Nanobody substitutions against a DUF5678 domain-containing protein

The site on this Thermoproteaceae DUF5678 domain-containing protein posed a mixed chemical problem. A strand offered backbone groups for hydrogen bonding, while the neighbouring helices presented nonpolar side chains interspersed with charged ones, and a nanobody had to accommodate both. All structures and outcomes described here were computed predictions, untested by experiment.

Target sequence: MEGLEELIRRAVIKYMDVKKHGGKVFVIWNNEVKEFTDIASARKNALSMPGITIIIQVPTKDEADESFTRFLRVMS

Starting nanobody: QLQLVESGGGLVQAGGSMRLSCAASGTISDYAMGWHRQAPGKQRELVAKISTFIFIYDDSVKGRFTISRDNTKNTVYLQMNSLKVEDTAVYYCAAARRLGGEYDYWGQGTQVTVSS

The predicted pose of the binder on its target:
């Protein structure tokens, strides 16, 4: 059975991609994923879902900097 | 070595609000920070977790609790609203170098008691 740690890692690898998904927000629960363009919509949708919810904010290219690079390195 | 110290706990009436703080002895910007809680006779459970780009909330606190952080003060917060007796627990701050990894550092905990 996949644990929370592995679910988070796979989600980051798949969705935290500035070129493909810059500026998008993803809500992940029960192995399902929904895409949003803003955090408010994502949070509202997440409240209607059962269980633990992971919200991923992907930076735009202008927002991606050294802190984002460090974040990706520690997730690997 | 990162040291974490929780504060802000205490006694609060049901329906009330409380804000917990976790002061870190060093830079937290590269850590994933989390709040966990343990009620008497229960296992420690995740409450919320934050990194620069990811937020995680347990189902039991969604809509009522908000995790946040201030990297300039090396402090993580847990804003708790609409408190219930079931929220009574010791709340622990924790830090991990990897979001999906084991926590490397834990605080000593702060007691939150919600009375009816």
């Amino acid at each position: 059975m996949e644990g929370l740690e592995e679910l988070i890692r796979r989600a980051v690898i798949k969705y935290m991609d500035v070129k493909k998904h810059g500026g998008k927000v993803f809500v992940i629960w029960n192995n399902e994923v929904k895409e949003f363009t803003d955090i408010a919509s994502a949070r509202k949708n997440a409240l209607s879902m059962p269980g633990i919810t992971i919200i991923i904010q992907v930076p735009t290219k202008d927002e991606a900097d050294e802190s984002f690079t460090r974040f990706l390195r520690v997730m690997s | 070595q990162l040291q974490l110290v929780e504060s802000g706990g205490g006694l609060v009436q049901a329906g009330g609000s409380m804000r917990l703080s976790c002061a870190a002895s060093g830079t937290i910007s590269d850590y994933a920070m989390g709040w966990h809680r343990q009620a008497p006779g229960k296992q420690r459970e995740l409450v919320a977790k934050i990194s620069t780009f990811i937020f995680i909330y347990d189902d039991s606190v969604k809509g009522r609790f908000t995790i946040s952080r201030d990297n300039t003060k090396n402090t993580v917060y847990l804003q708790m609203n609409s408190l219930k007796v079931e929220d009574t627990a010791v709340y622990y701050c924790a830090a991990a170098r990897r979001l999906g990894g084991e926590y490397d550092y834990w605080g000593q905990g702060t007691q939150v008691t919600v009375s009816s």

Residues were numbered sequentially along each chain, not by an antibody scheme. In the starting model, the first baseline, binder CDR2 residues Phe53, Phe55 and Tyr57 paired their backbones with target Gln57, Ile55 and Thr53. Binder Asp30 formed a salt bridge with target Arg70, and framework Asp59 and Lys62 hydrogen-bonded to the target backbone around Gly51.

1. The CDR3 substitution p.Gly101Pro ranked lower than the baseline. Binder Gly101 had only grazed target Glu5, and the variant could not be placed confidently. That faint contact explained little, though proline may have restricted a loop shape open to glycine.

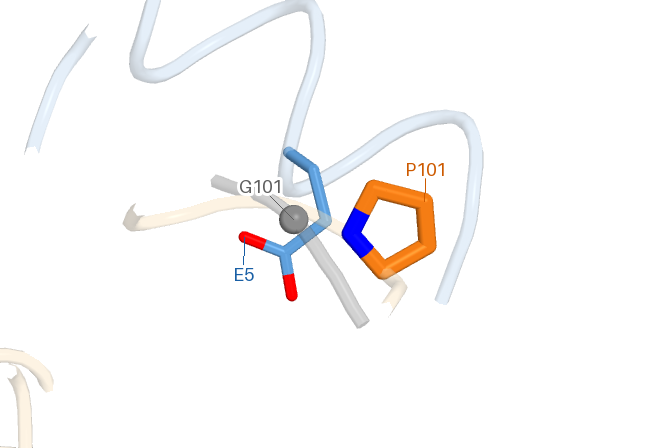
The p.Gly101Pro substitution near target Glu5, with the old residue in gray, the new in orange and the target's residues in blue. Dashes in these pictures mark polar contacts in a single prediction; only those that persist from model to model count as bonds in the text.

2. With p.Ile54Gly in CDR2, the design ranked far lower. Binder Ile54 had rested against target Ile56 and Phe71, bridging strand and helix, and no reliable pose emerged without it. Removing the side chain probably left a nonpolar gap and loosened the pairing strand.

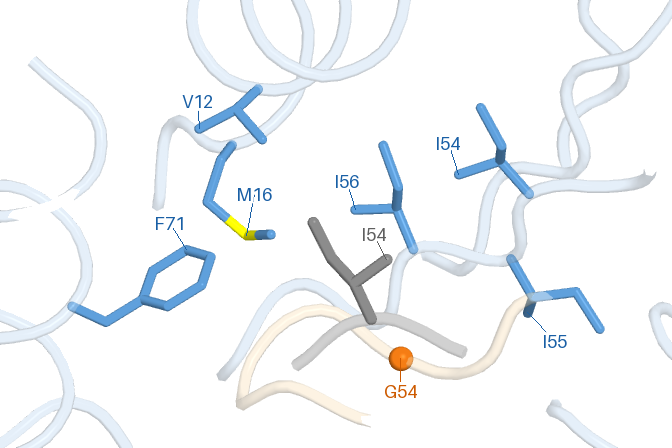
The p.Ile54Gly variant laid onto the baseline pose, with target Val12, Met16, Ile54, Ile55, Ile56 and Phe71.

3. The pair p.Phe55Tyr/p.Tyr57Arg ranked lower. Both original residues had bonded to the target strand through their backbones, and Phe55 also lay against target Ile55. The variant's placement was uncertain. A new hydroxyl or positive charge may have suited this surface poorly, but their effects could not be separated.

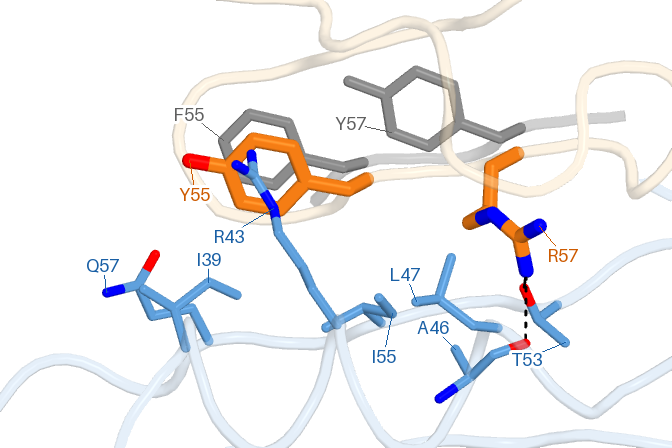
The p.Phe55Tyr/p.Tyr57Arg pair among target residues including Ile39, Arg43, Thr53 and Ile55.

4. Variant p.Phe53Thr/p.Gly100Gln ranked far lower. Binder Phe53 had nestled among target Met16, Pro59, Phe68 and Phe71, whereas Gly100 merely brushed target Glu5. No dependable complex was predicted. A threonine too small for that pocket seemed the likelier cause, although glutamine could have contributed.

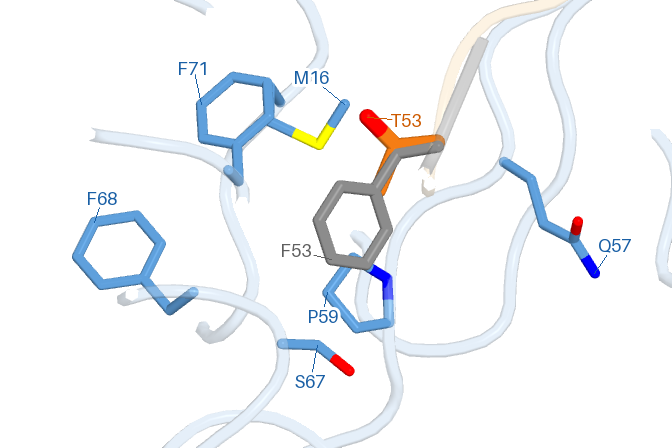
The p.Phe53Thr substitution with target Met16, Gln57, Pro59, Ser67, Phe68 and Phe71.

5. A far lower rank followed p.Ile54His/p.Ile56Trp. Binder Ile54 had contacted target Ile56 and Phe71, and binder Ile56 had contacted target Ile8 and Ile54. The new contacts could not be trusted. Histidine's polarity, tryptophan's bulk or both may have upset this hydrophobic packing.

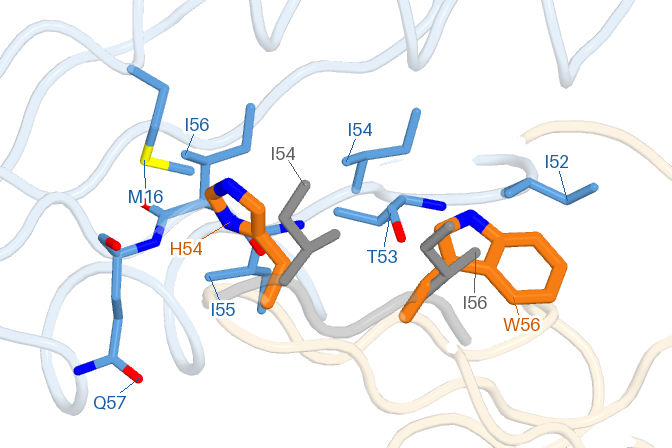
The p.Ile54His/p.Ile56Trp variant overlaid on the baseline pose, beside target Met16 and Ile52 through Gln57.

6. The CDR2 substitution p.Ser51Phe ranked about level with the baseline and was not kept. Serine had scarcely reached target Phe71, while phenylalanine packed against both Phe71 and Met75. Binder Thr52 and Ile54 gained contact with target Phe71 and Ile8, respectively, but binder Leu99 lost target Met75. The gains and the loss may have cancelled.

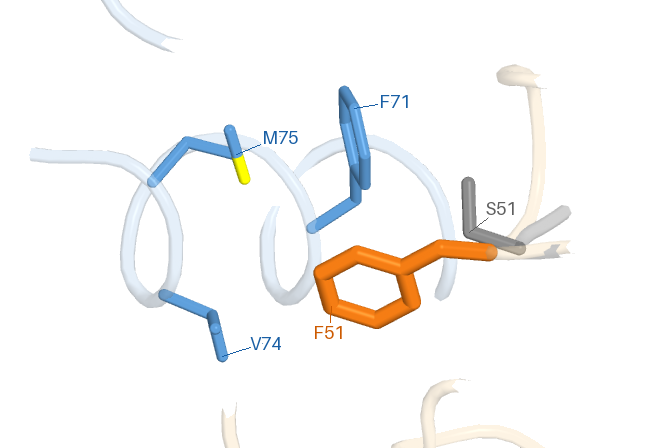
The p.Ser51Phe substitution beside target Phe71, Val74 and Met75.

7. Together, p.Phe53Leu/p.Gly101Tyr ranked lower. Leucine replaced the ring lying among target Met16, Pro59, Phe68 and Phe71, tyrosine added bulk near target Glu5, and the pose became doubtful. Hydrophobicity alone may have been insufficient at binder position 53, but replacing Gly101 had also been costly in variant 1.

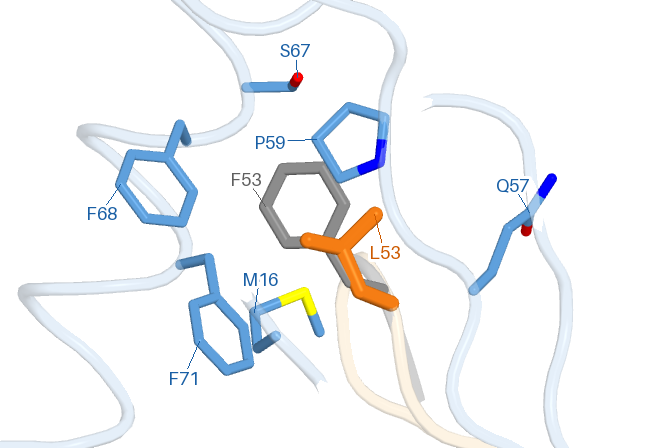
The p.Phe53Leu substitution amid target residues including Met16, Pro59, Phe68 and Phe71.

8. The design carrying p.Ile54Leu/p.Tyr57Gln ranked lower. Without a confident model, it was unclear whether binder position 54 still met target Ile56 and Phe71, or position 57 still paired with target Thr53. Leucine's different branching or glutamine's weaker preference for strands could have been responsible.

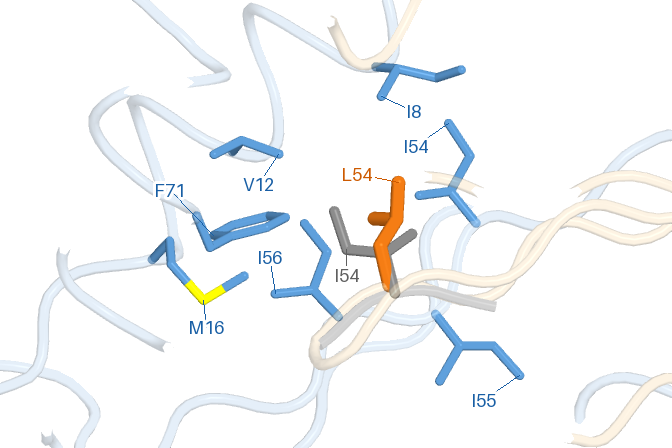
The p.Ile54Leu substitution with target residues including Ile8, Val12, Met16, Ile56 and Phe71.

9. The substitution p.Ser51Thr ranked higher and became the baseline. Serine's glancing contact with target Phe71 turned into steady packing. Threonine's extra methyl group apparently reached the ring without costing binder Leu99 its contact with target Met75, as phenylalanine had.

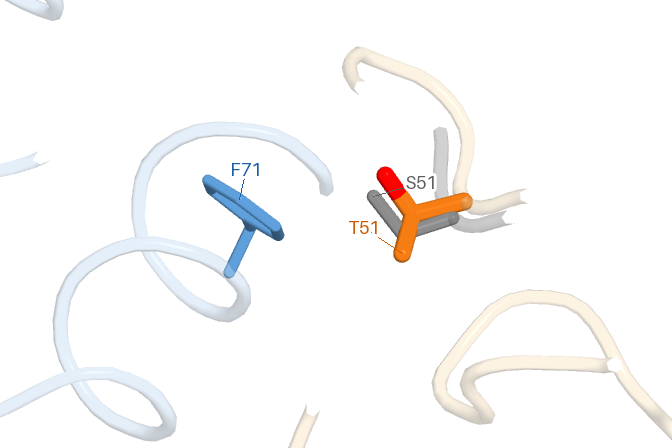
The p.Ser51Thr substitution next to target Phe71.

10. Adding p.Thr52Asp/p.Phe55Trp gave a design that ranked higher, and both were carried forward. Binder Thr52 had lacked a steady partner, and Asp52 only skimmed target Ser67. Trp55 kept the backbone bond to target Ile55 and the baseline's packing against Ile39 and Ile55, and also reached target Gln57. Binder Lys62 exchanged its hydrogen bond to target Thr53 for packing. The broader indole ring plausibly helped, though neither substitution was tested alone.

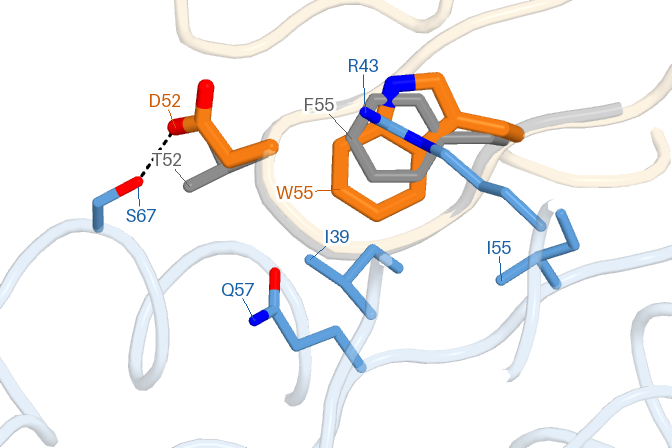
The p.Thr52Asp/p.Phe55Trp pair with target Ile39, Arg43, Ile55, Gln57 and Ser67.

11. Against this baseline, p.Phe53Ile/p.Arg97Gly ranked far lower. Binder Phe53 had occupied the pocket by target Phe68 and Phe71, while Arg97 made only marginal contact with target Val74. The variant found no convincing placement. Branched isoleucine probably imitated a flat ring poorly, and glycine may also have loosened CDR3.

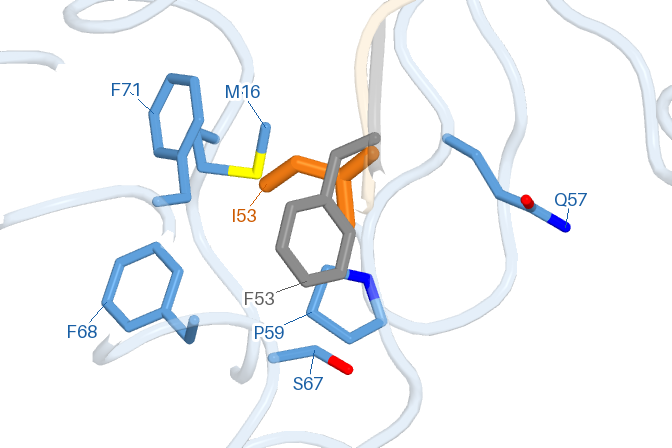
The p.Phe53Ile substitution facing target residues including Met16, Pro59, Phe68 and Phe71.

12. On its own, p.Phe53Ser ranked far lower. Serine retained the backbone hydrogen bond to target Gln57 but gave up the packing against Met16, Pro59, Phe68 and Phe71. Binder Leu99 also lost target Met75. This variant isolated position 53 and suggested that strand pairing could not compensate for an unfilled pocket.

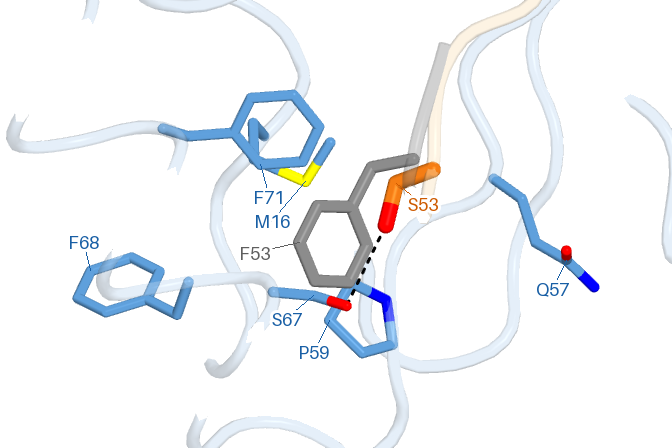
The p.Phe53Ser substitution with target Met16, Gln57, Pro59, Ser67, Phe68 and Phe71.

13. In CDR3, p.Leu99Phe ranked lower. Phenylalanine kept leucine's contacts with target Ile8 and Met75, adding packing and a backbone bond to Val74. Binder Ser29 gained packing and Asp52 a salt bridge with target Arg70, and binder Ile54 reached target Met75. However, binder Phe53 lost target Met16, and binder Lys62 lost target Thr53. The contacts did not clearly explain the result, although the larger ring may have shifted the fit elsewhere.

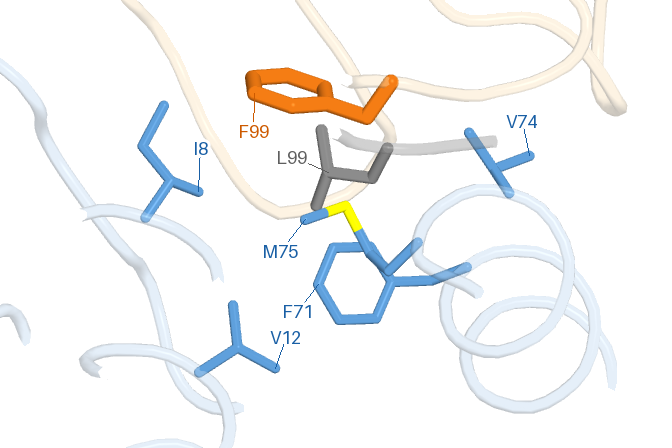
The p.Leu99Phe substitution among target Ile8, Val12, Phe71, Val74 and Met75.

14. The combination p.Tyr57Phe/p.Arg98Phe ranked far lower. Binder Phe57 preserved the backbone bond to target Thr53 and gained packing against target Ile55. Binder Phe98 settled against target Val74, which arginine had hardly touched. Binder Lys62 lost its packing on target Thr53, but that seemed too little to explain the drop. Losing the hydroxyl or the charge may have mattered in ways the contacts did not show.

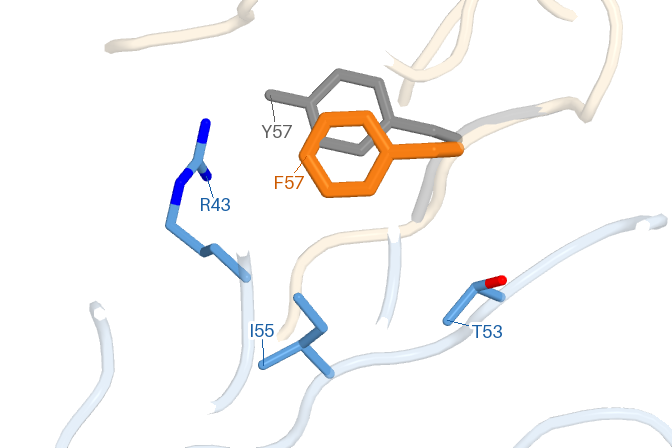
The p.Tyr57Phe substitution near target Arg43, Thr53 and Ile55.

15. With p.Ile56Glu/p.Gly100Asn, the nanobody ranked far lower. Binder Ile56 had lain against target Ile8 and Ile54, with Gly100 just reaching target Glu5, and the variant had no trustworthy pose. Burying a carboxylate between isoleucines is generally costly and was the likelier cause, though asparagine's share remained unknown.

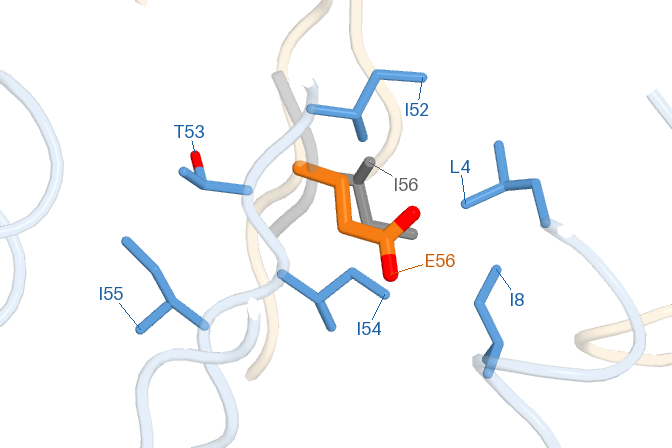
The p.Ile56Glu substitution overlaid on the baseline pose, with target Leu4, Ile8 and Ile52 through Ile55.

16. Variant p.Phe53Tyr/p.Gly100Ser ranked higher and became the baseline. Binder Tyr53 kept the backbone bond to target Gln57 and the packing against Pro59, Phe68 and Phe71, and added a hydrogen bond to the Phe68 backbone. Contact with target Met16 passed from this position to binder Ile54, and binder Thr51 reached target Met75. Binder Ser100 packed against target Glu5, which glycine had only grazed, while the Gly101 backbone hydrogen-bonded to it. Tyrosine seemed to add a polar anchor while preserving the ring, but either substitution could have driven the gain.

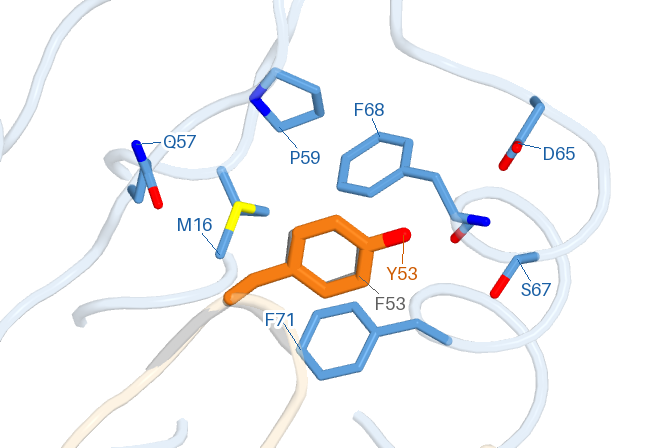
The p.Phe53Tyr substitution with target Met16, Gln57, Pro59, Asp65, Ser67, Phe68 and Phe71.

The best design overall carried p.Ser51Thr/p.Thr52Asp/p.Phe53Tyr/p.Phe55Trp/p.Gly100Ser. It ranked far higher than the start, and its interface was predicted with confidence.

Final nanobody: QLQLVESGGGLVQAGGSMRLSCAASGTISDYAMGWHRQAPGKQRELVAKITDYIWIYDDSVKGRFTISRDNTKNTVYLQMNSLKVEDTAVYYCAAARRLSGEYDYWGQGTQVTVSS

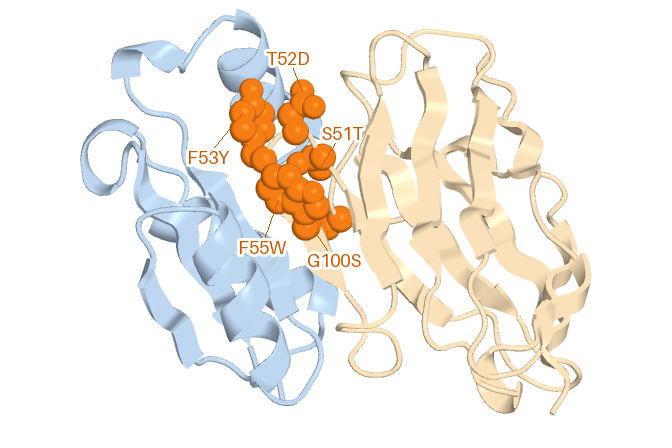
The whole final complex, with the target in pale blue, the binder in pale orange and the side chains that differ from the start as orange spheres.

The predictions favored a CDR2 that paired with the target strand through binder positions 53, 55 and 57 while covering the adjacent nonpolar surface. Position 53 called for an aromatic ring against target Pro59, Phe68 and Phe71, with tyrosine also able to bond to the backbone. The best design kept isoleucine at binder positions 54 and 56 and tyrosine at 57, with a compact threonine at 51 and a broad tryptophan at 55, the latter introduced alongside Asp52. Around this core, binder Asp30 paired with target Arg70, binder Asp59 and Lys62 held the backbone around target Gly51, binder Leu99 covered target Ile8 and Met75, and the small Ser100 and Gly101 met target Glu5.

The predictions disfavored serine at binder position 53, glycine at 54, phenylalanine at 99 and proline at 101. Paired substitutions argued, less directly, against other nonaromatic residues at 53, charge or bulk at 56, and replacing Tyr57. Extra contacts alone did not ensure a higher rank, and the favored designs extended the existing fit while preserving the strand pairing and the aromatic anchor.